The starting design is an antibody Fv modelled against a largely helical patch of a ribosomal protein eL8/eL30/eS12/Gadd45 domain-containing protein from Lactobacillaceae.

Target: MGQSNSEQQRVLQLLGLIRRAGQLVTGSELVLRGIQKEQVNYVFVASDSSATTRKQFTDKCNSHKIELSFDFNRTQLSVAIGIQRSVVAVTGKGFSKKIAQLLK

Starting design: VH: EVQLQQSGAELVKPGASVKLSCKASGYTFTSNAIHWVKQRPGQGLEWIGLILPLIEDAYYNEKFKTRATLTVDKSSSTAYMQLSSLTSEDSAVYYCAREKAFGHHFAFDVWGTGTTVTVSS VL: QIVLTQSPALMAASPGEKVTITCSVSSSSEFLSIHWYQQKSETSPKPWIYGTSNLASGVPIRFSGSGSGTSYSLTISSLEAEDAATYYCQQSSKAPATFGGGTKLEIK

Backbone model:
Amino acid sequence: MGQSNSEQQRVLQLLGLIRRAGQLVTGSELVLRGIQKEQVNYVFVASDSSATTRKQFTDKCNSHKIELSFDFNRTQLSVAIGIQRSVVAVTGKGFSKKIAQLLK
Amino acid sequence: EVQLQQSGAELVKPGASVKLSCKASGYTFTSNAIHWVKQRPGQGLEWIGLILPLIEDAYYNEKFKTRATLTVDKSSSTAYMQLSSLTSEDSAVYYCAREKAFGHHFAFDVWGTGTTVTVSS
Amino acid sequence: QIVLTQSPALMAASPGEKVTITCSVSSSSEFLSIHWYQQKSETSPKPWIYGTSNLASGVPIRFSGSGSGTSYSLTISSLEAEDAATYYCQQSSKAPATFGGGTKLEIK
Repeated sequence: MGQSNSEQQRVLQLLGLIRRAGQLVTGSELVLRGIQKEQVNYVFVASDSSATTRKQFTDKCNSHKIELSFDFNRTQLSVAIGIQRSVVAVTGKGFSKKIAQLLK
Repeated sequence: EVQLQQSGAELVKPGASVKLSCKASGYTFTSNAIHWVKQRPGQGLEWIGLILPLIEDAYYNEKFKTRATLTVDKSSSTAYMQLSSLTSEDSAVYYCAREKAFGHHFAFDVWGTGTTVTVSS
Repeated sequence: QIVLTQSPALMAASPGEKVTITCSVSSSSEFLSIHWYQQKSETSPKPWIYGTSNLASGVPIRFSGSGSGTSYSLTISSLEAEDAATYYCQQSSKAPATFGGGTKLEIK
């Protein structure tokens, strides 16, 4: 437990808002494209994803210097954004900065 | 019973500011977003913005972003909206509303009692 | 932003008639659903239908909602006097949340 429950709940609430603001990219394929084009600024990969998936996104985010979190599982991410997803990325720099502050 | 009780009617002059309150009861205040909606006489409903009480962060309709400020006081379970630089176009009833998620749907399941603001010279 | 257009703006009908109110949406998406609110004179809006077709608590079964894509409706199978109100459609799937212009339903 690297983060408090209250800080995790704050980020999960914020993710739902970010989707409605049109600043969320979801799904592995679209997020990978967003990383490659450097159009995303914070990436979430579900903690219960395969080791292969976690490594793939770790390597891609590292090479593009994009922040990555494994703090949430698939259920938590999916409930927060209202759709079943294991990979979610934030395009907005303002929201990405707030997420980084909440998870720090 | 979930309730949103809003402050009483306001009569203000052009150029002034007003701060409206919305006191929540009957649920955990920090669990749901609070939205603010404007209704002019004989007109439809217009969304002003929302606030997430848990993180005290707000998101605005661009139309209102420079004049509206949404805040909360967690200890009193009260949401506030301040609207500045008032004109006659701001004469309206202002509602707060609680958001509830139903899967991927975000509906306003409880509306406040409304506050009438009248801007007159 | 997503524009909602309600039709008609004003209508009157007799008790027992079937009433349909429409809500057209300027663009649709995978997550779009339409909510409906009932507002009577000098009162706050009440949740009426959410997620396009689900009745809010306490709403009579003579009400129904339907639609998909860019076309949605609220239907009253047999109008009752207490149904006189203004009905608003709404989306909150994409910010800013937007409302239809409303349909004022009167009893003849």

Numbering runs sequentially along each chain; binder residues carry VH or VL, and all others are the target's. CDR-H2 lies along Gln9, Arg10, Gln13, Leu14 and Leu17, CDR-H3 and CDR-L3 meet at Arg20, and CDR-L1 rests on Ile83. Every structure and outcome here comes from prediction, not from an assay. Each variant is compared with the reference, the best design so far.

Problem: VH Phe106 rests against Arg20, while VL Ser93 grazes Arg19 and Arg20. What does VH p.Phe106Asp + VL p.Ser93Ile do?

Solution: Predicted binding is far weaker, with no reliable placement. An acid may be a poor substitute for a ring beside this arginine, but the two mutations cannot be separated.

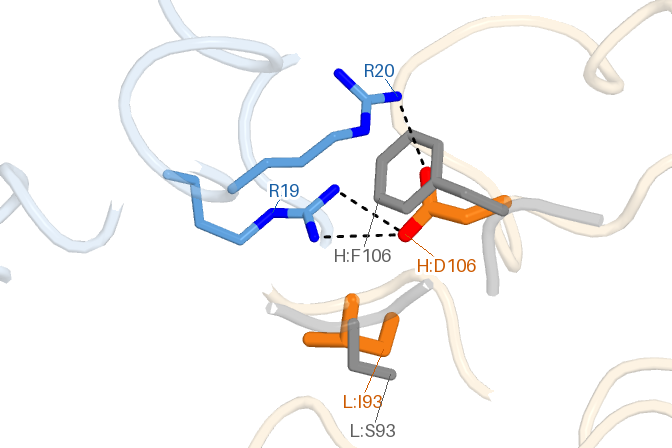
VH p.Phe106Asp + VL p.Ser93Ile near Arg19 and Arg20, with old side chains gray, new ones orange and target residues blue. The close-ups each come from a single predicted structure, whose polar contacts are dashed; a bond that most other predictions lack is treated as absent in the text.

Problem: VH Leu54 lies against Gln9, Arg10 and Gln13. How does VH p.Leu54Gln fare?

Solution: It ranks lower. Glutamine keeps only Arg10, and VH Tyr59 loses Ala21. Leucine probably fits the nonpolar stems of these polar side chains better.

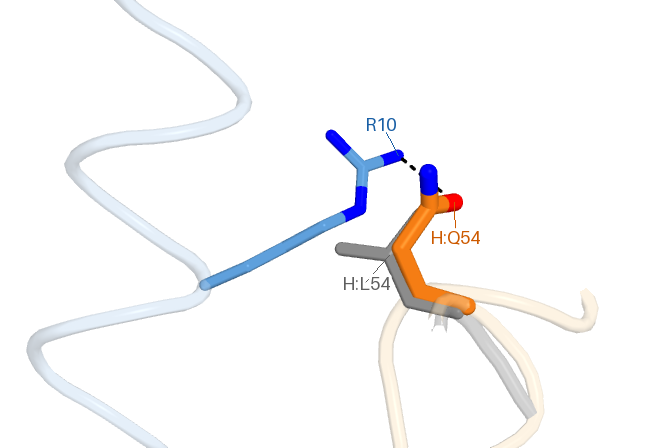
VH p.Leu54Gln beside Arg10, with the old binder overlaid on the new pose.

Problem: VH Phe106 contacts Arg20, and VL Glu30 contacts Ile83. What follows from VH p.Phe106Tyr + VL p.Glu30Lys?

Solution: Computed binding drops sharply, and no dependable pose emerges. Added positive charge might be unwelcome near this arginine-rich site, though this pair alone cannot show that.

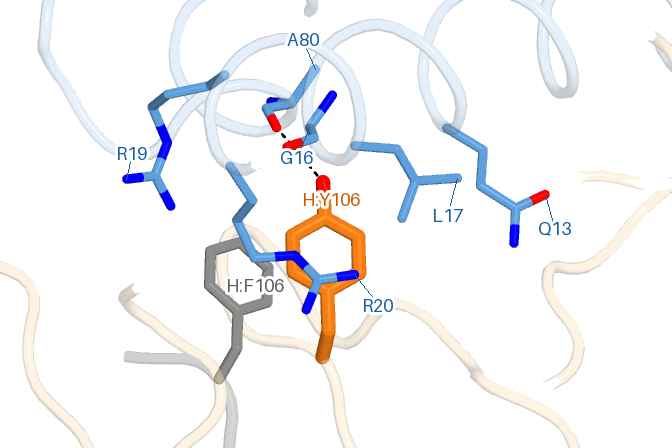
VH p.Phe106Tyr with Gly16, Arg19, Arg20 and Ala80.

Problem: VH p.Leu54Asp puts an acid where leucine meets Gln9, Arg10 and Gln13. Which way does the prediction move?

Solution: The variant comes out far behind, without a trustworthy pose. Any attraction to Arg10 apparently fails to repay the lost hydrophobic packing.

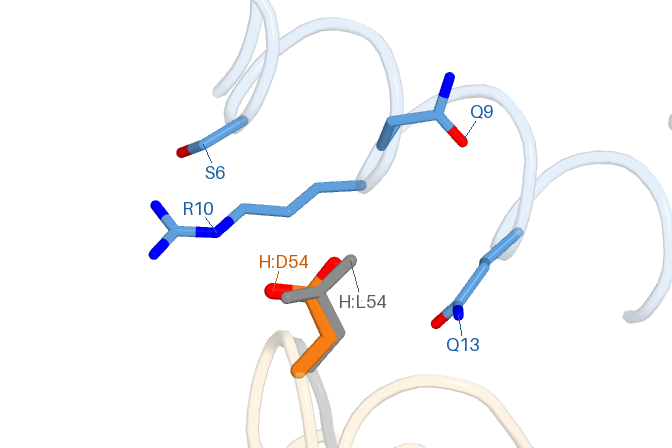
VH p.Leu54Asp overlaid on the earlier pose, near Ser6, Gln9, Arg10 and Gln13.

Problem: Arg20 forms a salt bridge with VH Glu99 and leans on VH Phe106. What about VH p.Glu99Asp + VH p.Phe106Lys?

Solution: Predicted affinity is much lower, and the placement is uncertain. The shorter acid may miss Arg20, the lysine may repel it, or both.

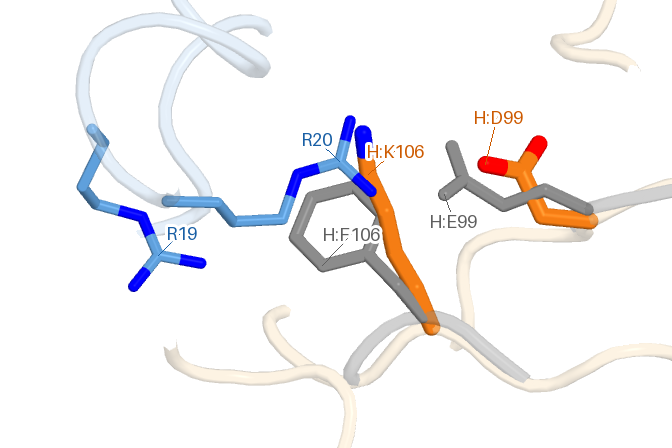
VH p.Glu99Asp + VH p.Phe106Lys overlaid on the earlier pose, near Arg19 and Arg20.

Problem: VL Ser93 only brushes Arg19 and Arg20. How does VL p.Ser93Arg compare?

Solution: It ranks far lower, with no convincing complex. A bulky cation plausibly crowds and repels the two target arginines.

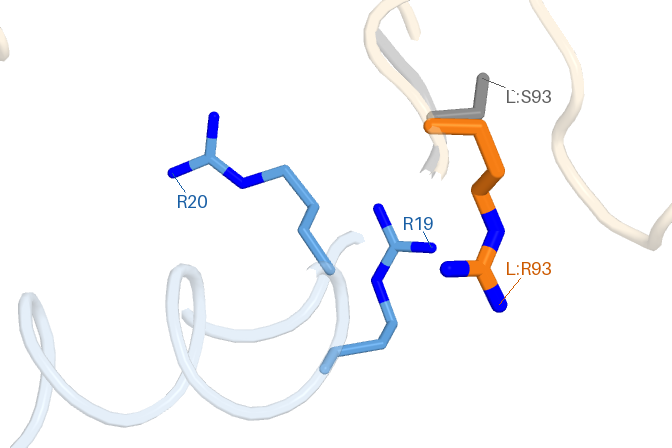
VL p.Ser93Arg overlaid on the earlier pose, beside Arg19 and Arg20.

Problem: VH Leu50 touches Leu17, and VH Ile55 touches Arg10 and Leu14. What does VH p.Leu50Phe + VH p.Ile55Thr change?

Solution: Predicted binding is weaker. Phenylalanine retains Leu17, but threonine keeps only Arg10, and VH Tyr59 loses Leu17 and Phe95. Thinner hydrophobic coverage is the likely cost, and either mutation could cause it.

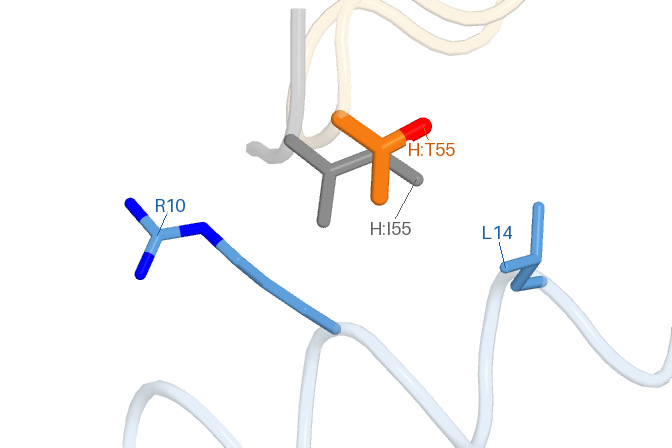
VH p.Ile55Thr beside Arg10 and Leu14.

Problem: VL Ala95 and Arg20 share a hydrogen bond between their backbones. What happens with VL p.Ala95Glu?

Solution: Computed binding goes down steeply, leaving no reliable pose. Where backbones approach this closely, there may be no room for glutamate despite its complementary charge.

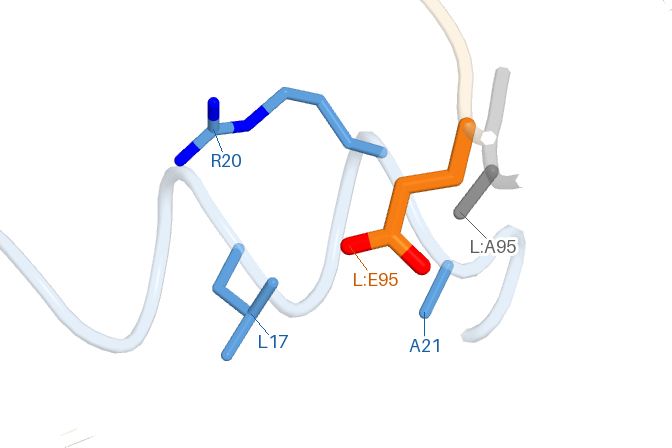
VL p.Ala95Glu with Leu17, Arg20 and Ala21.

Problem: VH Phe106 sits against Arg20. How does VH p.Phe106Tyr fare alone?

Solution: It ranks higher and becomes the reference. Tyrosine keeps the Arg20 contact, and VH Leu52 gains Leu14. The ring probably preserves packing against arginine, though the contacts reveal no role for the hydroxyl. This implicates VL p.Glu30Lys in the earlier pair's fall.

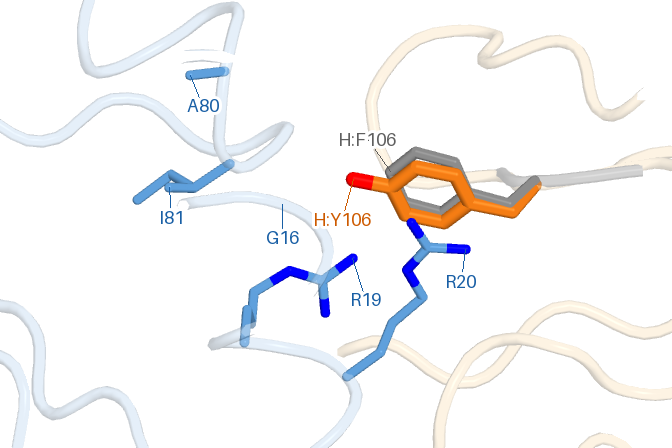
VH p.Phe106Tyr among Gly16, Arg19, Arg20, Ala80 and Ile81.

Problem: VH Phe108 makes no consistent contact with the target. What is the effect of VH p.Phe108Leu?

Solution: Predicted affinity is lower. Leucine makes no lasting contact either, so the interface offers no explanation; the ring may support CDR-H3 from within.

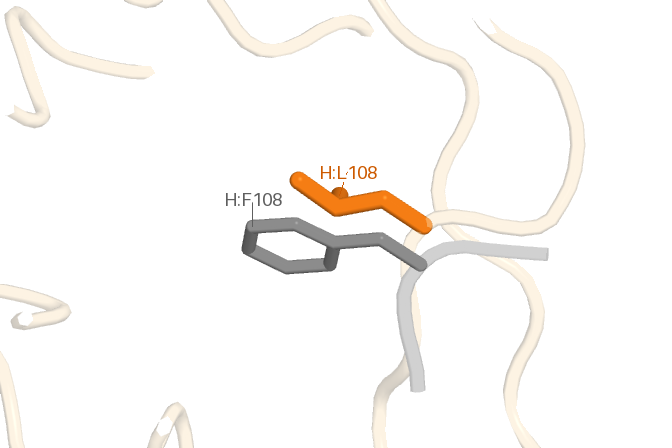
VH p.Phe108Leu, with no target residue near enough to draw.

Problem: VH Tyr106 lies against Arg20. Where does VH p.Tyr106Ser land?

Solution: It falls far behind in the prediction, with no credible placement. Serine offers a hydroxyl without a ring, suggesting that the aromatic surface is what matters.

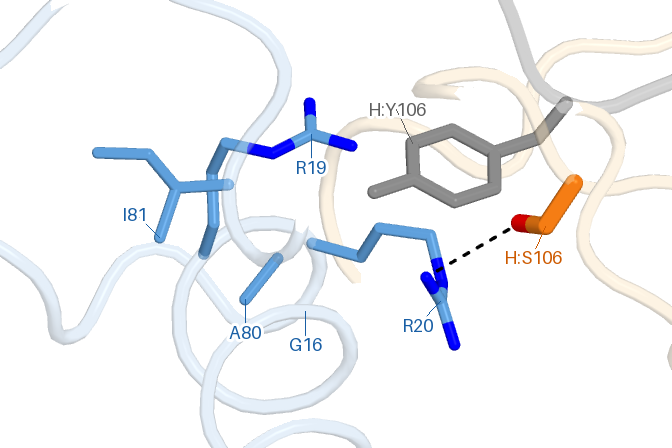
VH p.Tyr106Ser among Gly16, Arg19, Arg20, Ala80 and Ile81.

Problem: VH Ile55 meets Arg10 and Leu14, while VH Gly103 skims Gly82. What does VH p.Ile55Leu + VH p.Gly103Leu do?

Solution: Predicted binding is stronger, and both mutations join the reference. VH Leu55 keeps Arg10 and Leu14, and VH Leu103 reaches Ala80, although VH Leu52 loses Gln13 and Leu14 and VH His104 loses Gly82. Better nonpolar fit at either position could be responsible.

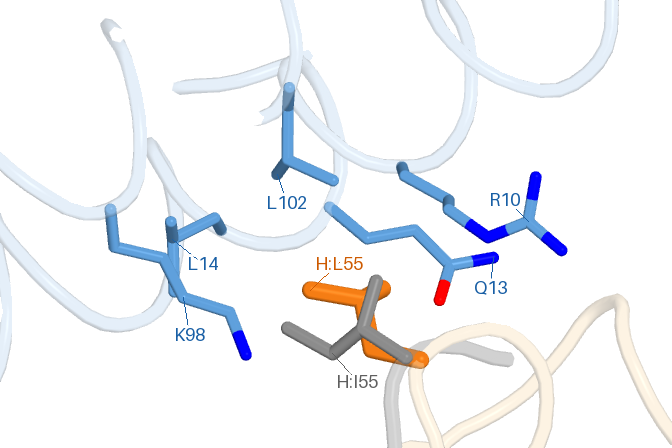
VH p.Ile55Leu with Arg10, Gln13, Leu14, Lys98 and Leu102.

Problem: VH Leu54 contacts Gln9, Arg10 and Gln13, and its backbone now hydrogen-bonds to Arg10. How does VH p.Leu54Phe compare?

Solution: The variant ranks far lower. Phenylalanine touches only Arg10, VH Leu55 loses Arg10, and the VH Thr30 backbone loses its hydrogen bond to Gln13. VH His104 regains Gly82 and VH Lys74 parts from the like-charged Arg10, but the ring seems too bulky for this spot.

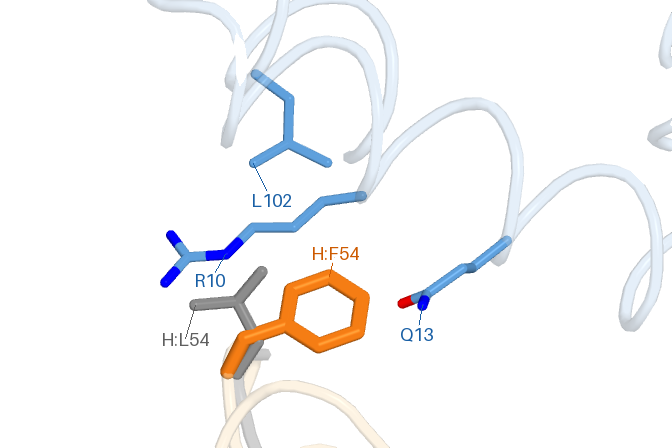
VH p.Leu54Phe near Arg10, Gln13 and Leu102, with the old binder overlaid on the new pose.

Problem: VH Asp57 forms a salt bridge with Lys98. What follows from VH p.Asp57Tyr?

Solution: Computed binding goes up, making this the reference. The salt bridge disappears, but tyrosine settles against Leu14, Leu17 and Phe95, and VH Leu52 recovers Leu14. Covering this hydrophobic patch appears to be worth more than the charge pair.

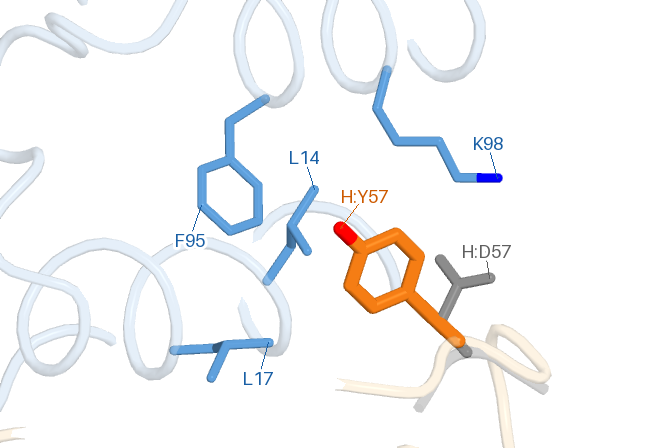
VH p.Asp57Tyr with Leu14, Leu17, Phe95 and Lys98.

Problem: VH Leu55 touches Arg10, Gln13 and Leu14, while VL Ser92 grazes Arg20. What happens with VH p.Leu55Phe + VL p.Ser92Met?

Solution: Predicted affinity is much lower, and the binder shifts. Phenylalanine trades Gln13 for Lys98, while methionine still hardly reaches Arg20. VH Tyr106 gains a hydrogen bond to the Ala80 backbone, but VH Thr30 and VH Leu54 lose their backbone hydrogen bonds, and the latter also loses Gln9. Extra bulk may displace CDR-H2, though neither mutation is tested alone.

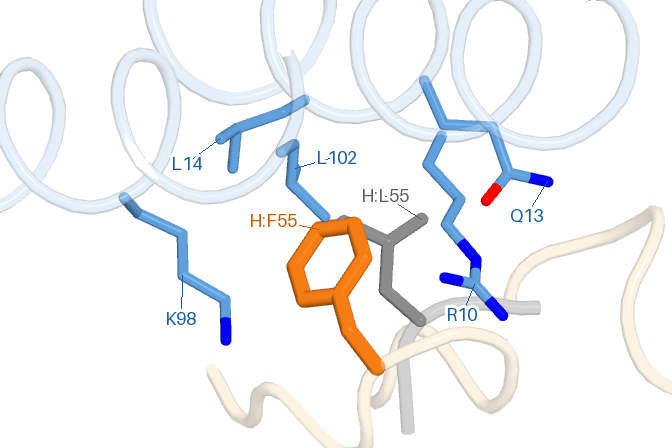
VH p.Leu55Phe with Arg10, Gln13, Leu14, Lys98 and Leu102.

The best design overall carries VH p.Ile55Leu + VH p.Asp57Tyr + VH p.Gly103Leu + VH p.Phe106Tyr. It ranks far above the start, with a confidently predicted interface.

Final design: VH: EVQLQQSGAELVKPGASVKLSCKASGYTFTSNAIHWVKQRPGQGLEWIGLILPLLEYAYYNEKFKTRATLTVDKSSSTAYMQLSSLTSEDSAVYYCAREKAFLHHYAFDVWGTGTTVTVSS VL: QIVLTQSPALMAASPGEKVTITCSVSSSSEFLSIHWYQQKSETSPKPWIYGTSNLASGVPIRFSGSGSGTSYSLTISSLEAEDAATYYCQQSSKAPATFGGGTKLEIK

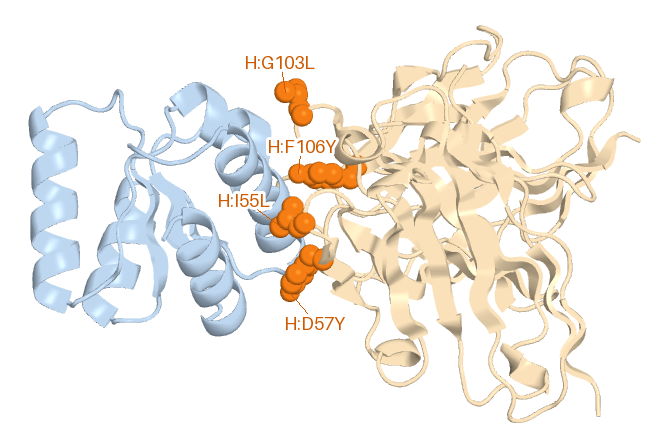
The whole final complex, with the target pale blue, the binder pale orange and side chains changed from the start as orange spheres.

The predictions favor a hydrophobic CDR-H2 face: leucines at VH 50, 52 and 55 and tyrosines at VH 57 and 59 together cover Leu14, Leu17 and Phe95. At VH 54, leucine suits Gln9, Arg10 and Gln13 better than the polar, acidic and aromatic alternatives tried. Around Arg20, they favor a ring at VH 106, preferably tyrosine, alongside the VH Glu99 salt bridge and a small VL Ala95. VH Leu103 is compatible, though its own contribution is unresolved.

They argue against added positive charge at VL 30 or 93, against shrinking VH Phe108, and against adding acids merely because arginines lie nearby. On this basic surface, well-fitted nonpolar and aromatic side chains appear to count for more than extra opposite charge.